# Side-chain swaps in a nanobody against flagellar protein FliT

A glutamate stands out in the largely hydrophobic site on FliT, a flagellar protein from Enterobacterales. It projects from a helix and hydrogen-bonds to the backbone of the starting nanobody's CDR3 loop. Nothing here is measured: all structures and binding outcomes are computed.

Target sequence: MYGLPPLLQAYHQVLALSERMRDLAQQEQWEALIALEVDYLTAVSNTAQLMSPSEPTPAQQNQLRQIIQQILGNEAEVKKQLQARMDELRQLIGNGNRQQALSHAYGQFTGEILLPGEHL

Starting nanobody: QLQLVESGGGLVQPGGSLRLSCEASGFPFDLLDMGWYRQAPGKQRELVAFISTDGSTTYADSVKGRFTISRDNAKNTVYLQMNSLRPEDTAIYYCAARLPLLGSNKLYWGKGTPVTVSS

Modelled complex:
Amino acid sequence: MYGLPPLLQAYHQVLALSERMRDLAQQEQWEALIALEVDYLTAVSNTAQLMSPSEPTPAQQNQLRQIIQQILGNEAEVKKQLQARMDELRQLIGNGNRQQALSHAYGQFTGEILLPGEHL
Amino acid sequence: QLQLVESGGGLVQPGGSLRLSCEASGFPFDLLDMGWYRQAPGKQRELVAFISTDGSTTYADSVKGRFTISRDNAKNTVYLQMNSLRPEDTAIYYCAARLPLLGSNKLYWGKGTPVTVSS
Repeated sequence: MYGLPPLLQAYHQVLALSERMRDLAQQEQWEALIALEVDYLTAVSNTAQLMSPSEPTPAQQNQLRQIIQQILGNEAEVKKQLQARMDELRQLIGNGNRQQALSHAYGQFTGEILLPGEHL
Repeated sequence: QLQLVESGGGLVQPGGSLRLSCEASGFPFDLLDMGWYRQAPGKQRELVAFISTDGSTTYADSVKGRFTISRDNAKNTVYLQMNSLRPEDTAIYYCAARLPLLGSNKLYWGKGTPVTVSS
């Protein structure tokens, strides 16, 4: 906690969760991946609440950039793996319950192209 | 922390043009999706144009072909070129920013810049 701004710490938590999700997706542990989603979304929400009034230093901005870029890379990998699994299931079993659960998680990761603020 | 400052609004005749600018500070700009919204008196705020971090754009149907959104990451600035302006475009125009993480729907807003289109 001390020595690192709370916002950077919150993004480090998001990064850690995104790495776990990437690993679960690569290991095809889909039920565990879906179960982790709530923790991930909670961690992301926390970063919005911690948008501090303090202006970050150039070094802190670079740290934010690097952490966020890694998170986005992990999200992209999870999205890729989920899409591949959804395509496989669609080919084999159609709209079963498992496909429905993965489709919901996929929607979270793809975020249907919705303009900012349309769900508010 | 993240601050968005709009400029370039004003009074213009129908058929005229304006270029809005929004300068961002306090957060890595190249990580932000950017957009322009507008709100006419007594109406809900609506999306006008949106530009993602990769440069992909989306426009409201009412402005397609007349408005162009662009960004200059070196200047931490997003622009809205508004051509062929109509009285119906009269509104306060707001710059908005969003970090495109999964589940992040929070928008960060500027204070707005008024645009009036009248003869």

Numbering is sequential along each chain, with no antibody scheme. Initially, binder Leu101 rests against target Val44, Ile71 and Leu72, while the backbone of binder Leu102 meets that glutamate, Glu75. CDR1 lies along target Gln61, Arg65 and Ile68. Swaps always alter the binder, and each design is built on and compared with the baseline, the best design so far.

## Pro100→Gln/Leu101→Asn

The predicted grip of the Pro100→Gln/Leu101→Asn variant loosens sharply, and no reliable pose emerges. Binder Pro100 only grazes the target in the baseline, so the likelier cause is polar asparagine replacing leucine against target Val44, Ile71 and Leu72.

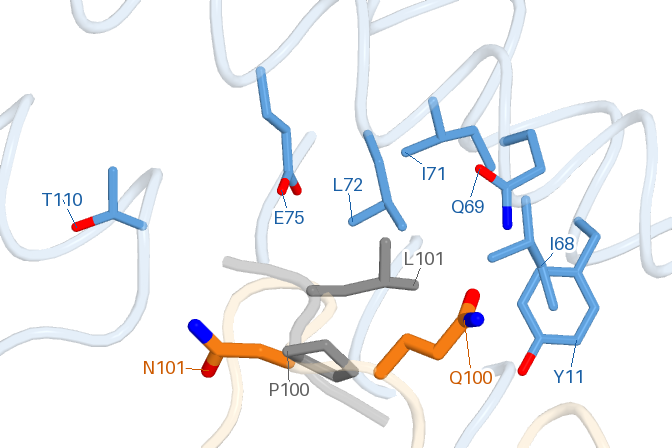
Pro100→Gln/Leu101→Asn near target Ile71, Leu72 and Glu75, with old side chains gray, new ones orange and target residues blue. Only one of the repeated predictions is pictured each time, with dashes for its possible hydrogen bonds; the discussion ignores those that don't recur across predictions.

## Leu101→Met/Leu107→Ile

The computed effect of Leu101→Met/Leu107→Ile on binding is positive. The longer, flexible methionine keeps leucine's partners and also reaches target Tyr11 and Ile68. Binder Ile107 and Phe50 gain contacts with Pro116 and Leu115, respectively, in the target's tail. Either swap may help, and both enter the baseline.

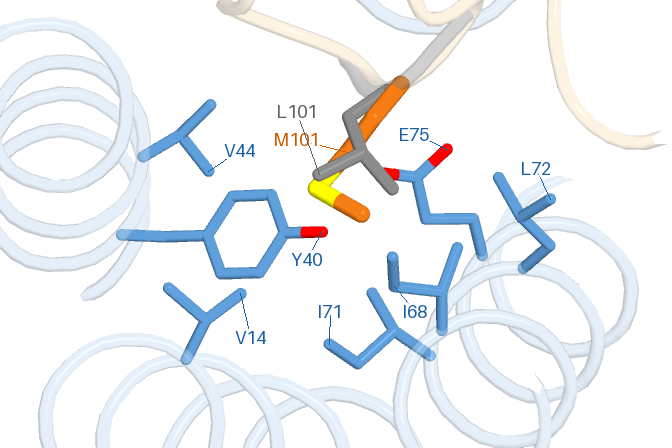
Leu101→Met among target Val44, Ile68, Ile71 and Leu72.

## Asp30→Arg/Leu31→Trp

Modelling places Asp30→Arg/Leu31→Trp far below the baseline, without a dependable pose. In CDR1, Asp30 forms a salt bridge with target Arg65, and Leu31 lies against target Arg65 and Ile68. Charge repulsion, tryptophan's bulk or both could disrupt this arrangement.

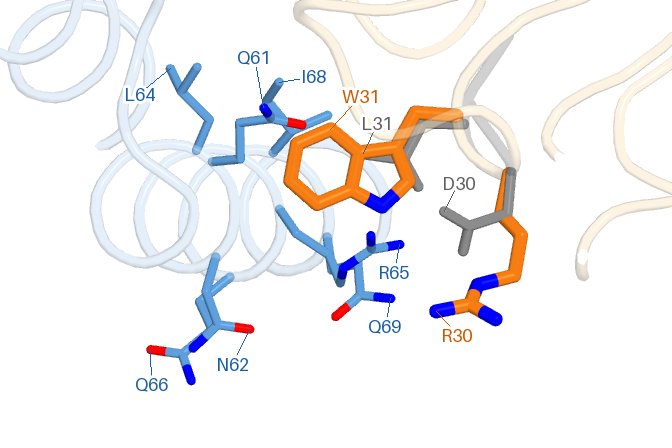
Asp30→Arg/Leu31→Trp laid onto the earlier pose, beside target Arg65 and Ile68.

## Phe50→Lys/Gly103→Ile/Asn105→Val/Ile107→Glu

For Phe50→Lys/Gly103→Ile/Asn105→Val/Ile107→Glu, predicted binding is far down. The new isoleucine reaches target Tyr40 and Leu41, and the valine target Val44, but the pose moves. The charged replacements give up target Leu115 and Pro116, plausibly because charge suits that nonpolar stretch poorly.

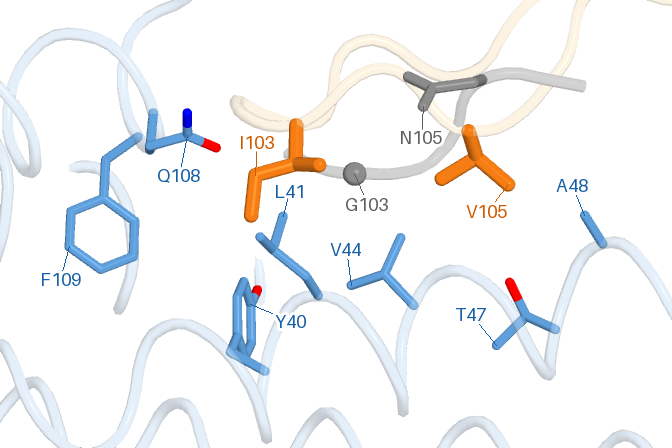
Gly103→Ile/Asn105→Val near target Tyr40, Leu41 and Val44.

## Pro28→Ile/Met101→Leu

The binder bearing Pro28→Ile/Met101→Leu is expected to engage the target less tightly than the baseline does. In CDR1, isoleucine keeps proline's partners, target Gln61, Leu64 and Arg65. Leucine loses target Tyr11 and Ile68, suggesting that methionine's reach matters.

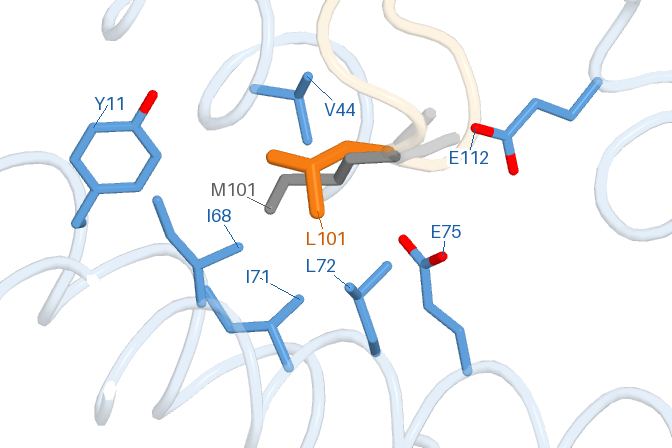
Met101→Leu among target Tyr11, Val44 and Ile68.

## Gly26→Glu/Phe50→Leu/Arg98→Tyr/Leu99→Ile

The Gly26→Glu/Phe50→Leu/Arg98→Tyr/Leu99→Ile variant is predicted to bind worse. The new CDR1 glutamate sits against target Glu55, where repulsion is likely. Binder positions 50 and 98 both release target Leu115, and Ile99 only brushes target Tyr11 and Ile68. No single cause is isolated.

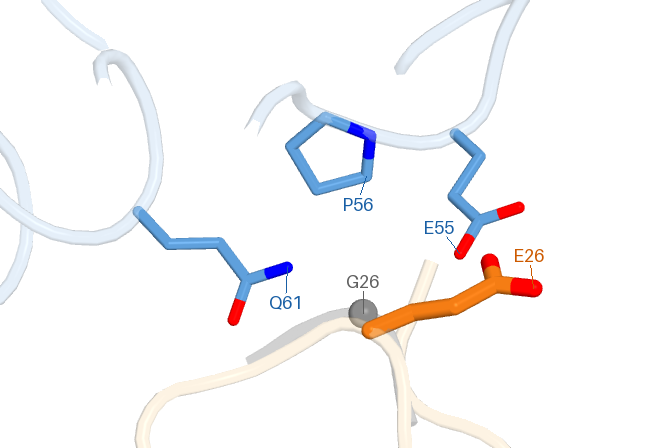
Gly26→Glu beside target Glu55, Pro56 and Gln61.

## Gly26→Gln/Pro28→Glu/Arg98→Ala/Met101→Phe

With Gly26→Gln/Pro28→Glu/Arg98→Ala/Met101→Phe, the modelled grip loosens greatly and the binder's placement becomes uncertain. A rigid ring may fit poorly in methionine's pocket, while alanine is probably too short to keep arginine's contact with target Leu115. The CDR1 swaps may also contribute.

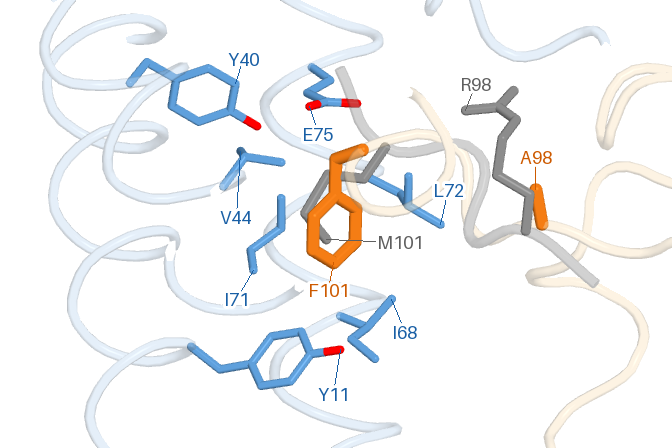
Arg98→Ala/Met101→Phe, with target Tyr11, Val44 and Ile71.

## Leu102→Phe/Ser104→Gly

The predicted effect of Leu102→Phe/Ser104→Gly is about neutral, so the baseline stays. Phenylalanine keeps the backbone bond to target Glu75 and trades target Leu41 and Gln108 for Met21, Val78 and Thr110. The pose shifts and binder Tyr37 and Phe50 lose their tail contacts, perhaps cancelling any gain.

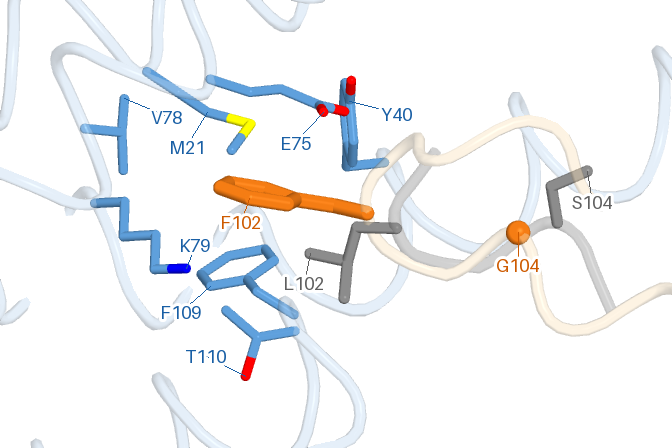
Leu102→Phe/Ser104→Gly, with target Met21, Tyr40, Val78 and Phe109.

## Gly35→Trp/Arg98→Met

Computation puts Gly35→Trp/Arg98→Met below the baseline. Tryptophan, at the end of CDR1, gains target Leu115 and Pro116. However, methionine loses arginine's contact with that leucine, and binder Tyr37 loses its hydrogen bond to the proline's backbone. The added bulk apparently does not compensate.

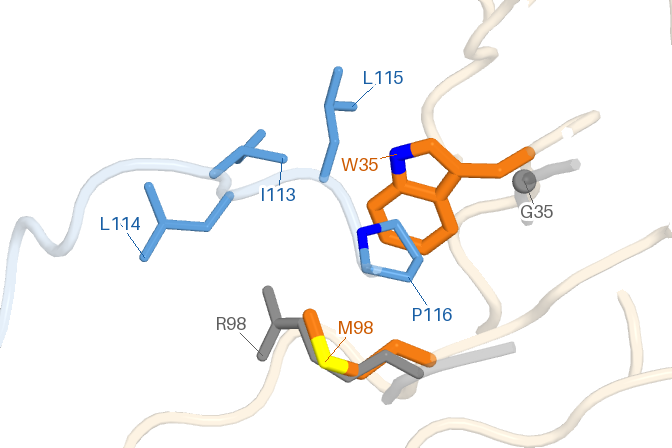
Gly35→Trp/Arg98→Met beside target Leu114, Leu115 and Pro116.

## Leu31→Tyr/Met101→Ile/Ser104→Trp/Tyr108→Leu

The prediction for Leu31→Tyr/Met101→Ile/Ser104→Trp/Tyr108→Leu is that binding is steeply down. The new aromatics touch more of the target's helices, but branched isoleucine loses target Tyr11, Ile68 and Leu72, and tail contacts fall away. Peripheral packing seems a poor substitute for these losses.

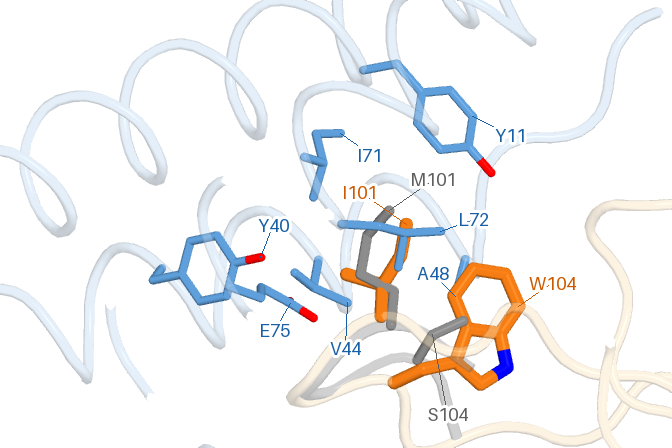
Met101→Ile/Ser104→Trp near target Val44, Ala48 and Ile71.

## Asn105→Thr/Lys106→Glu

The binder bearing Asn105→Thr/Lys106→Glu is modelled as holding less tightly than the baseline. Before and after, its position 105 has no stable partner and 106 merely skims target Ala48, so local contacts explain little. The pose does move, separating binder Tyr37 from target Pro116.

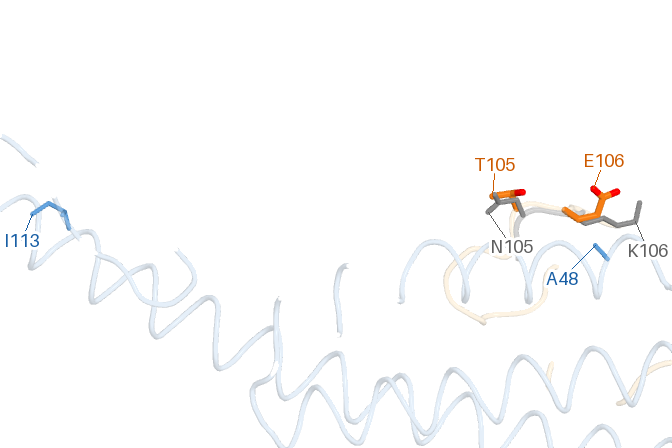
Asn105→Thr/Lys106→Glu, with target Ala48 and Ile113.

## Met101→Asp/Leu102→Phe

The Met101→Asp/Leu102→Phe variant is expected to bind far worse, and yields no trustworthy pose. Phenylalanine is tolerated alongside Ser104→Gly, which points toward aspartate: burying a charge among target Val44, Ile68 and Ile71 should be costly.

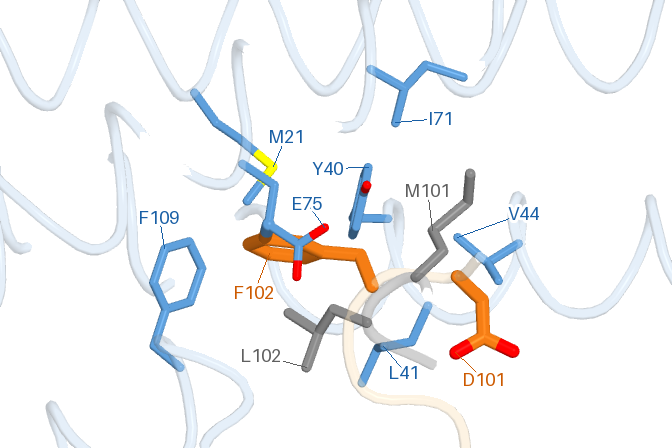
Met101→Asp/Leu102→Phe near target Tyr40, Val44, Ile71 and Glu75.

## Pro28→Ile/Asp30→Gly/Thr58→Ile/Met101→Leu

The computed grip of Pro28→Ile/Asp30→Gly/Thr58→Ile/Met101→Leu loosens drastically, leaving the pose unresolved. Pro28→Ile/Met101→Leu alone costs less, and Thr58 in CDR2 has no lasting target contact. Removing the salt bridge to target Arg65 is therefore a plausible further cost.

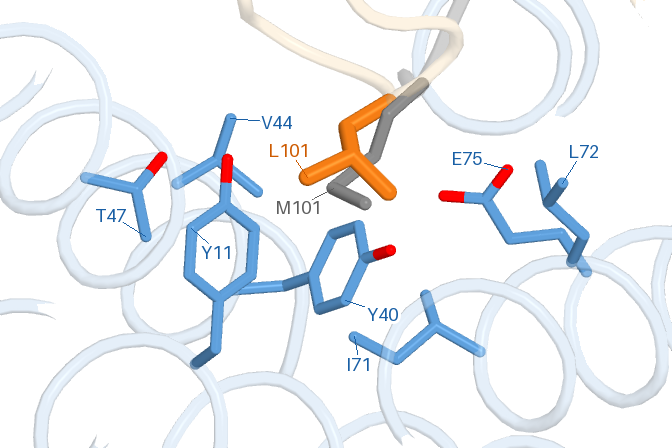
Met101→Leu, with target Tyr11, Val44 and Leu72.

## Phe27→Tyr/Ser104→Asn

The modelled effect of Phe27→Tyr/Ser104→Asn is strongly negative. The CDR1 ring moves from target Ile68 to Leu64, asparagine settles against target Val44, and binder Tyr37 loses its hydrogen bond. A hydroxyl may be unwelcome in the ring's nonpolar surroundings, though the contacts hardly explain so large a drop.

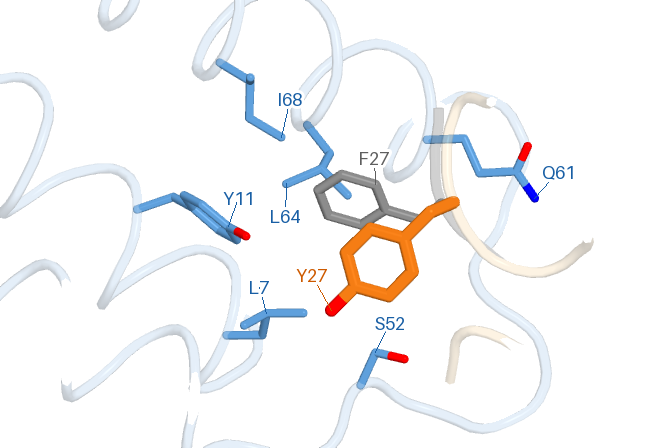
Phe27→Tyr among target Tyr11, Leu64 and Ile68.

## Leu102→Phe/Gly103→Leu

Prediction places Leu102→Phe/Gly103→Leu far beneath the baseline. The new leucine takes over target Tyr40, Leu41 and Gln108 from binder position 102, whose ring now meets target Glu112 and Ile113 in a shifted pose. Bulk in glycine's place probably displaces its neighbour.

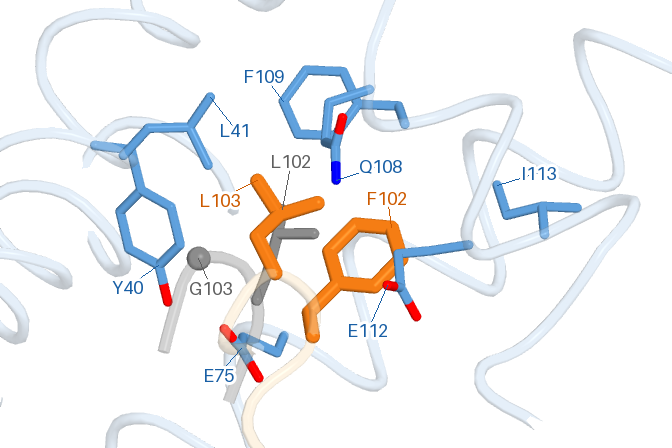
Leu102→Phe/Gly103→Leu near target Tyr40, Leu41, Phe109 and Ile113.

## Pro28→Ile/Leu99→Val/Leu102→Phe/Lys106→Glu

For Pro28→Ile/Leu99→Val/Leu102→Phe/Lys106→Glu, computed binding is down. Phenylalanine again reaches target Val78 and Thr110, with a shifted pose and lost tail contacts, while the shorter valine leaves target Ile68. The other swaps keep their partners, and the cause remains unresolved.

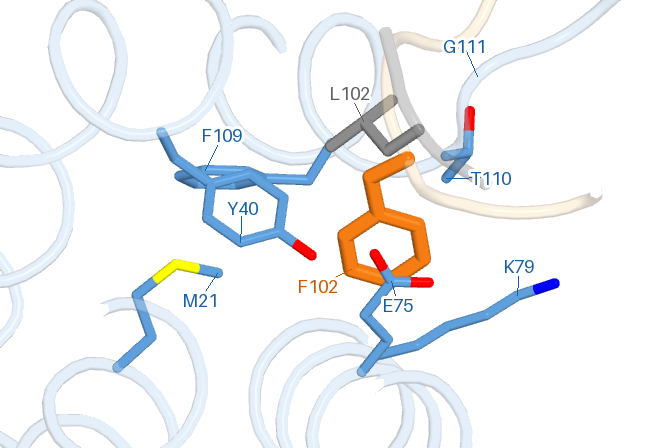
Leu102→Phe among target Tyr40, Glu75, Phe109 and Thr110.

## Pro28→His/Leu102→Arg

The binder bearing Pro28→His/Leu102→Arg is predicted to engage more tightly than the baseline. Arginine retains packing against target Tyr40, Gln108 and Phe109 and the backbone bond to Glu75, while its charged tip adds a salt bridge to target Glu37. Histidine gives up target Leu64 but hydrogen-bonds to Asn62 and Arg65. Either could supply the gain, and both are carried forward.

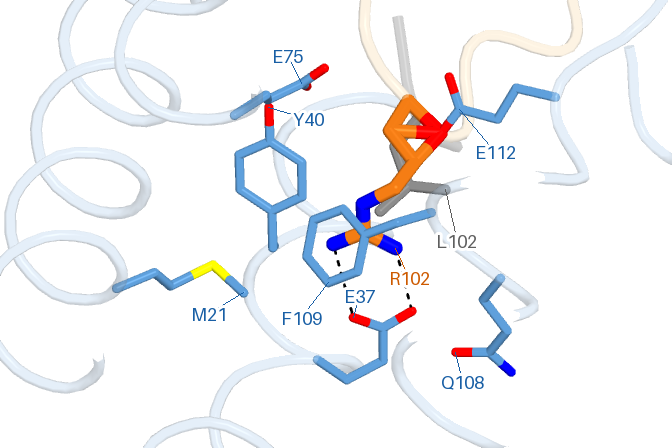
Leu102→Arg with target Glu37, Tyr40, Glu75 and Phe109.

## His28→Pro/Asp30→Glu/Arg102→Pro/Asn105→Thr

The His28→Pro/Asp30→Glu/Arg102→Pro/Asn105→Thr variant binds far worse in the model, with no credible pose. Proline at binder position 102 offers neither a charge for target Glu37 nor a backbone NH for target Glu75, a likely cause. Histidine's hydrogen-bonding side chain is also removed.

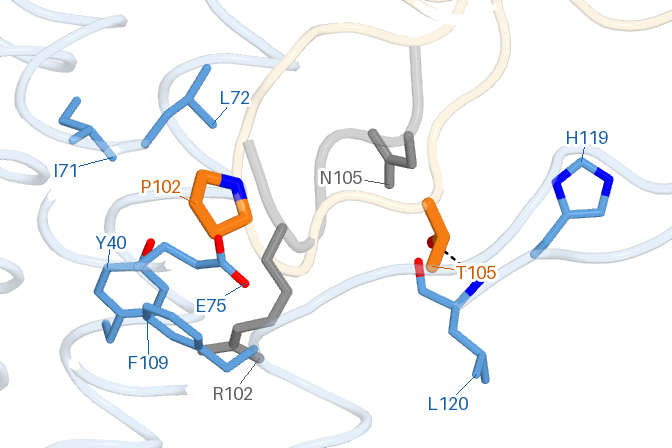
Arg102→Pro/Asn105→Thr, with target Tyr40, Glu75 and Leu120.

## Asp30→Glu/Leu32→Phe/Leu99→Val/Ser104→Asn

The predicted grip of Asp30→Glu/Leu32→Phe/Leu99→Val/Ser104→Asn tightens, and this design becomes the baseline. The swapped residues' contacts do not explain why: glutamate loses the salt bridge to target Arg65, and the others touch the target lightly at most. CDR1 may settle better, since Phe27 gains target Leu64 and Ile68 and Leu31 gains target Gln69, although hydrogen bonds to target Gln61 and Asn62 disappear.

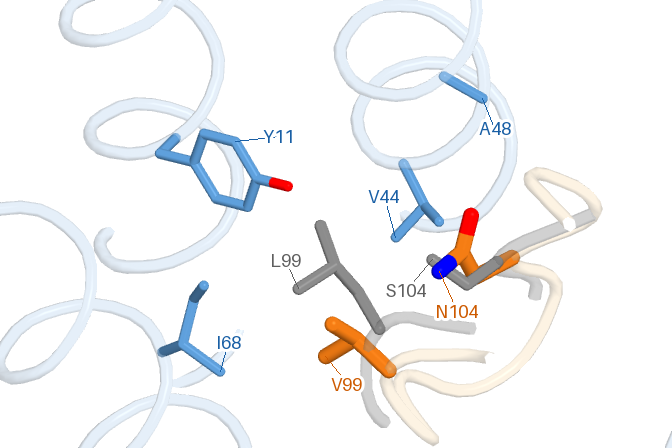
Leu99→Val/Ser104→Asn near target Tyr11, Val44, Ala48 and Ile68.

## The resulting design

The best design carries Pro28→His/Asp30→Glu/Leu32→Phe/Leu99→Val/Leu101→Met/Leu102→Arg/Ser104→Asn/Leu107→Ile. It is predicted to bind far better than the starting nanobody, through a confidently modelled interface.

Final sequence: QLQLVESGGGLVQPGGSLRLSCEASGFHFELFDMGWYRQAPGKQRELVAFISTDGSTTYADSVKGRFTISRDNAKNTVYLQMNSLRPEDTAIYYCAARVPMRGNNKIYWGKGTPVTVSS

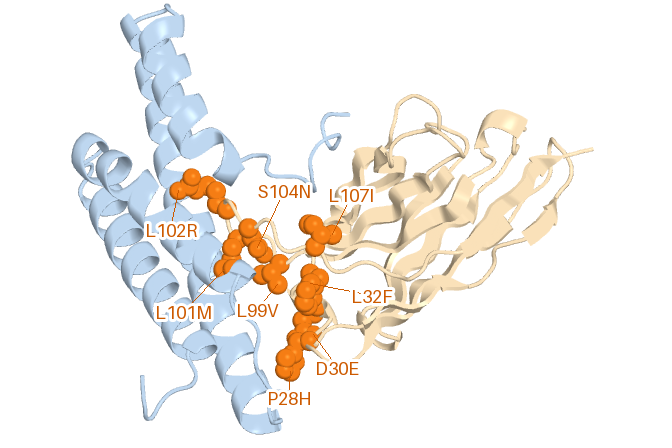
The final complex, with the target pale blue, the binder pale orange and side chains that differ from the start as orange spheres.

## What FliT wants from a binder

Because swaps come in groups, individual preferences are inferred. In CDR3, the predictions favor flexible, nonpolar methionine at 101, against target Tyr11, Val44 and Ile71. At 102 they favor arginine, which lies along target Tyr40 and Phe109, pairs with Glu37 and keeps the backbone bond to Glu75. Glycine at 103 appears to leave that position room.

In CDR1, they favor hydrophobic Phe27 and Leu31 around target Ile68, with polar His28 beside target Gln61 and Arg65. An acidic residue persists at binder position 30, although its salt bridge is dispensable. Binder Tyr37, Phe50 and Arg98 supply large side chains against Leu114 and Leu115 in the target's tail.

The predictions disfavor designs with polar, branched or aromatic residues at binder position 101, proline at 102, bulk at 103, tyrosine at 27, or arginine or glycine at 30. Extra packing alone is no sign of improvement, especially when it comes with a shifted pose and lost contacts along the target's tail.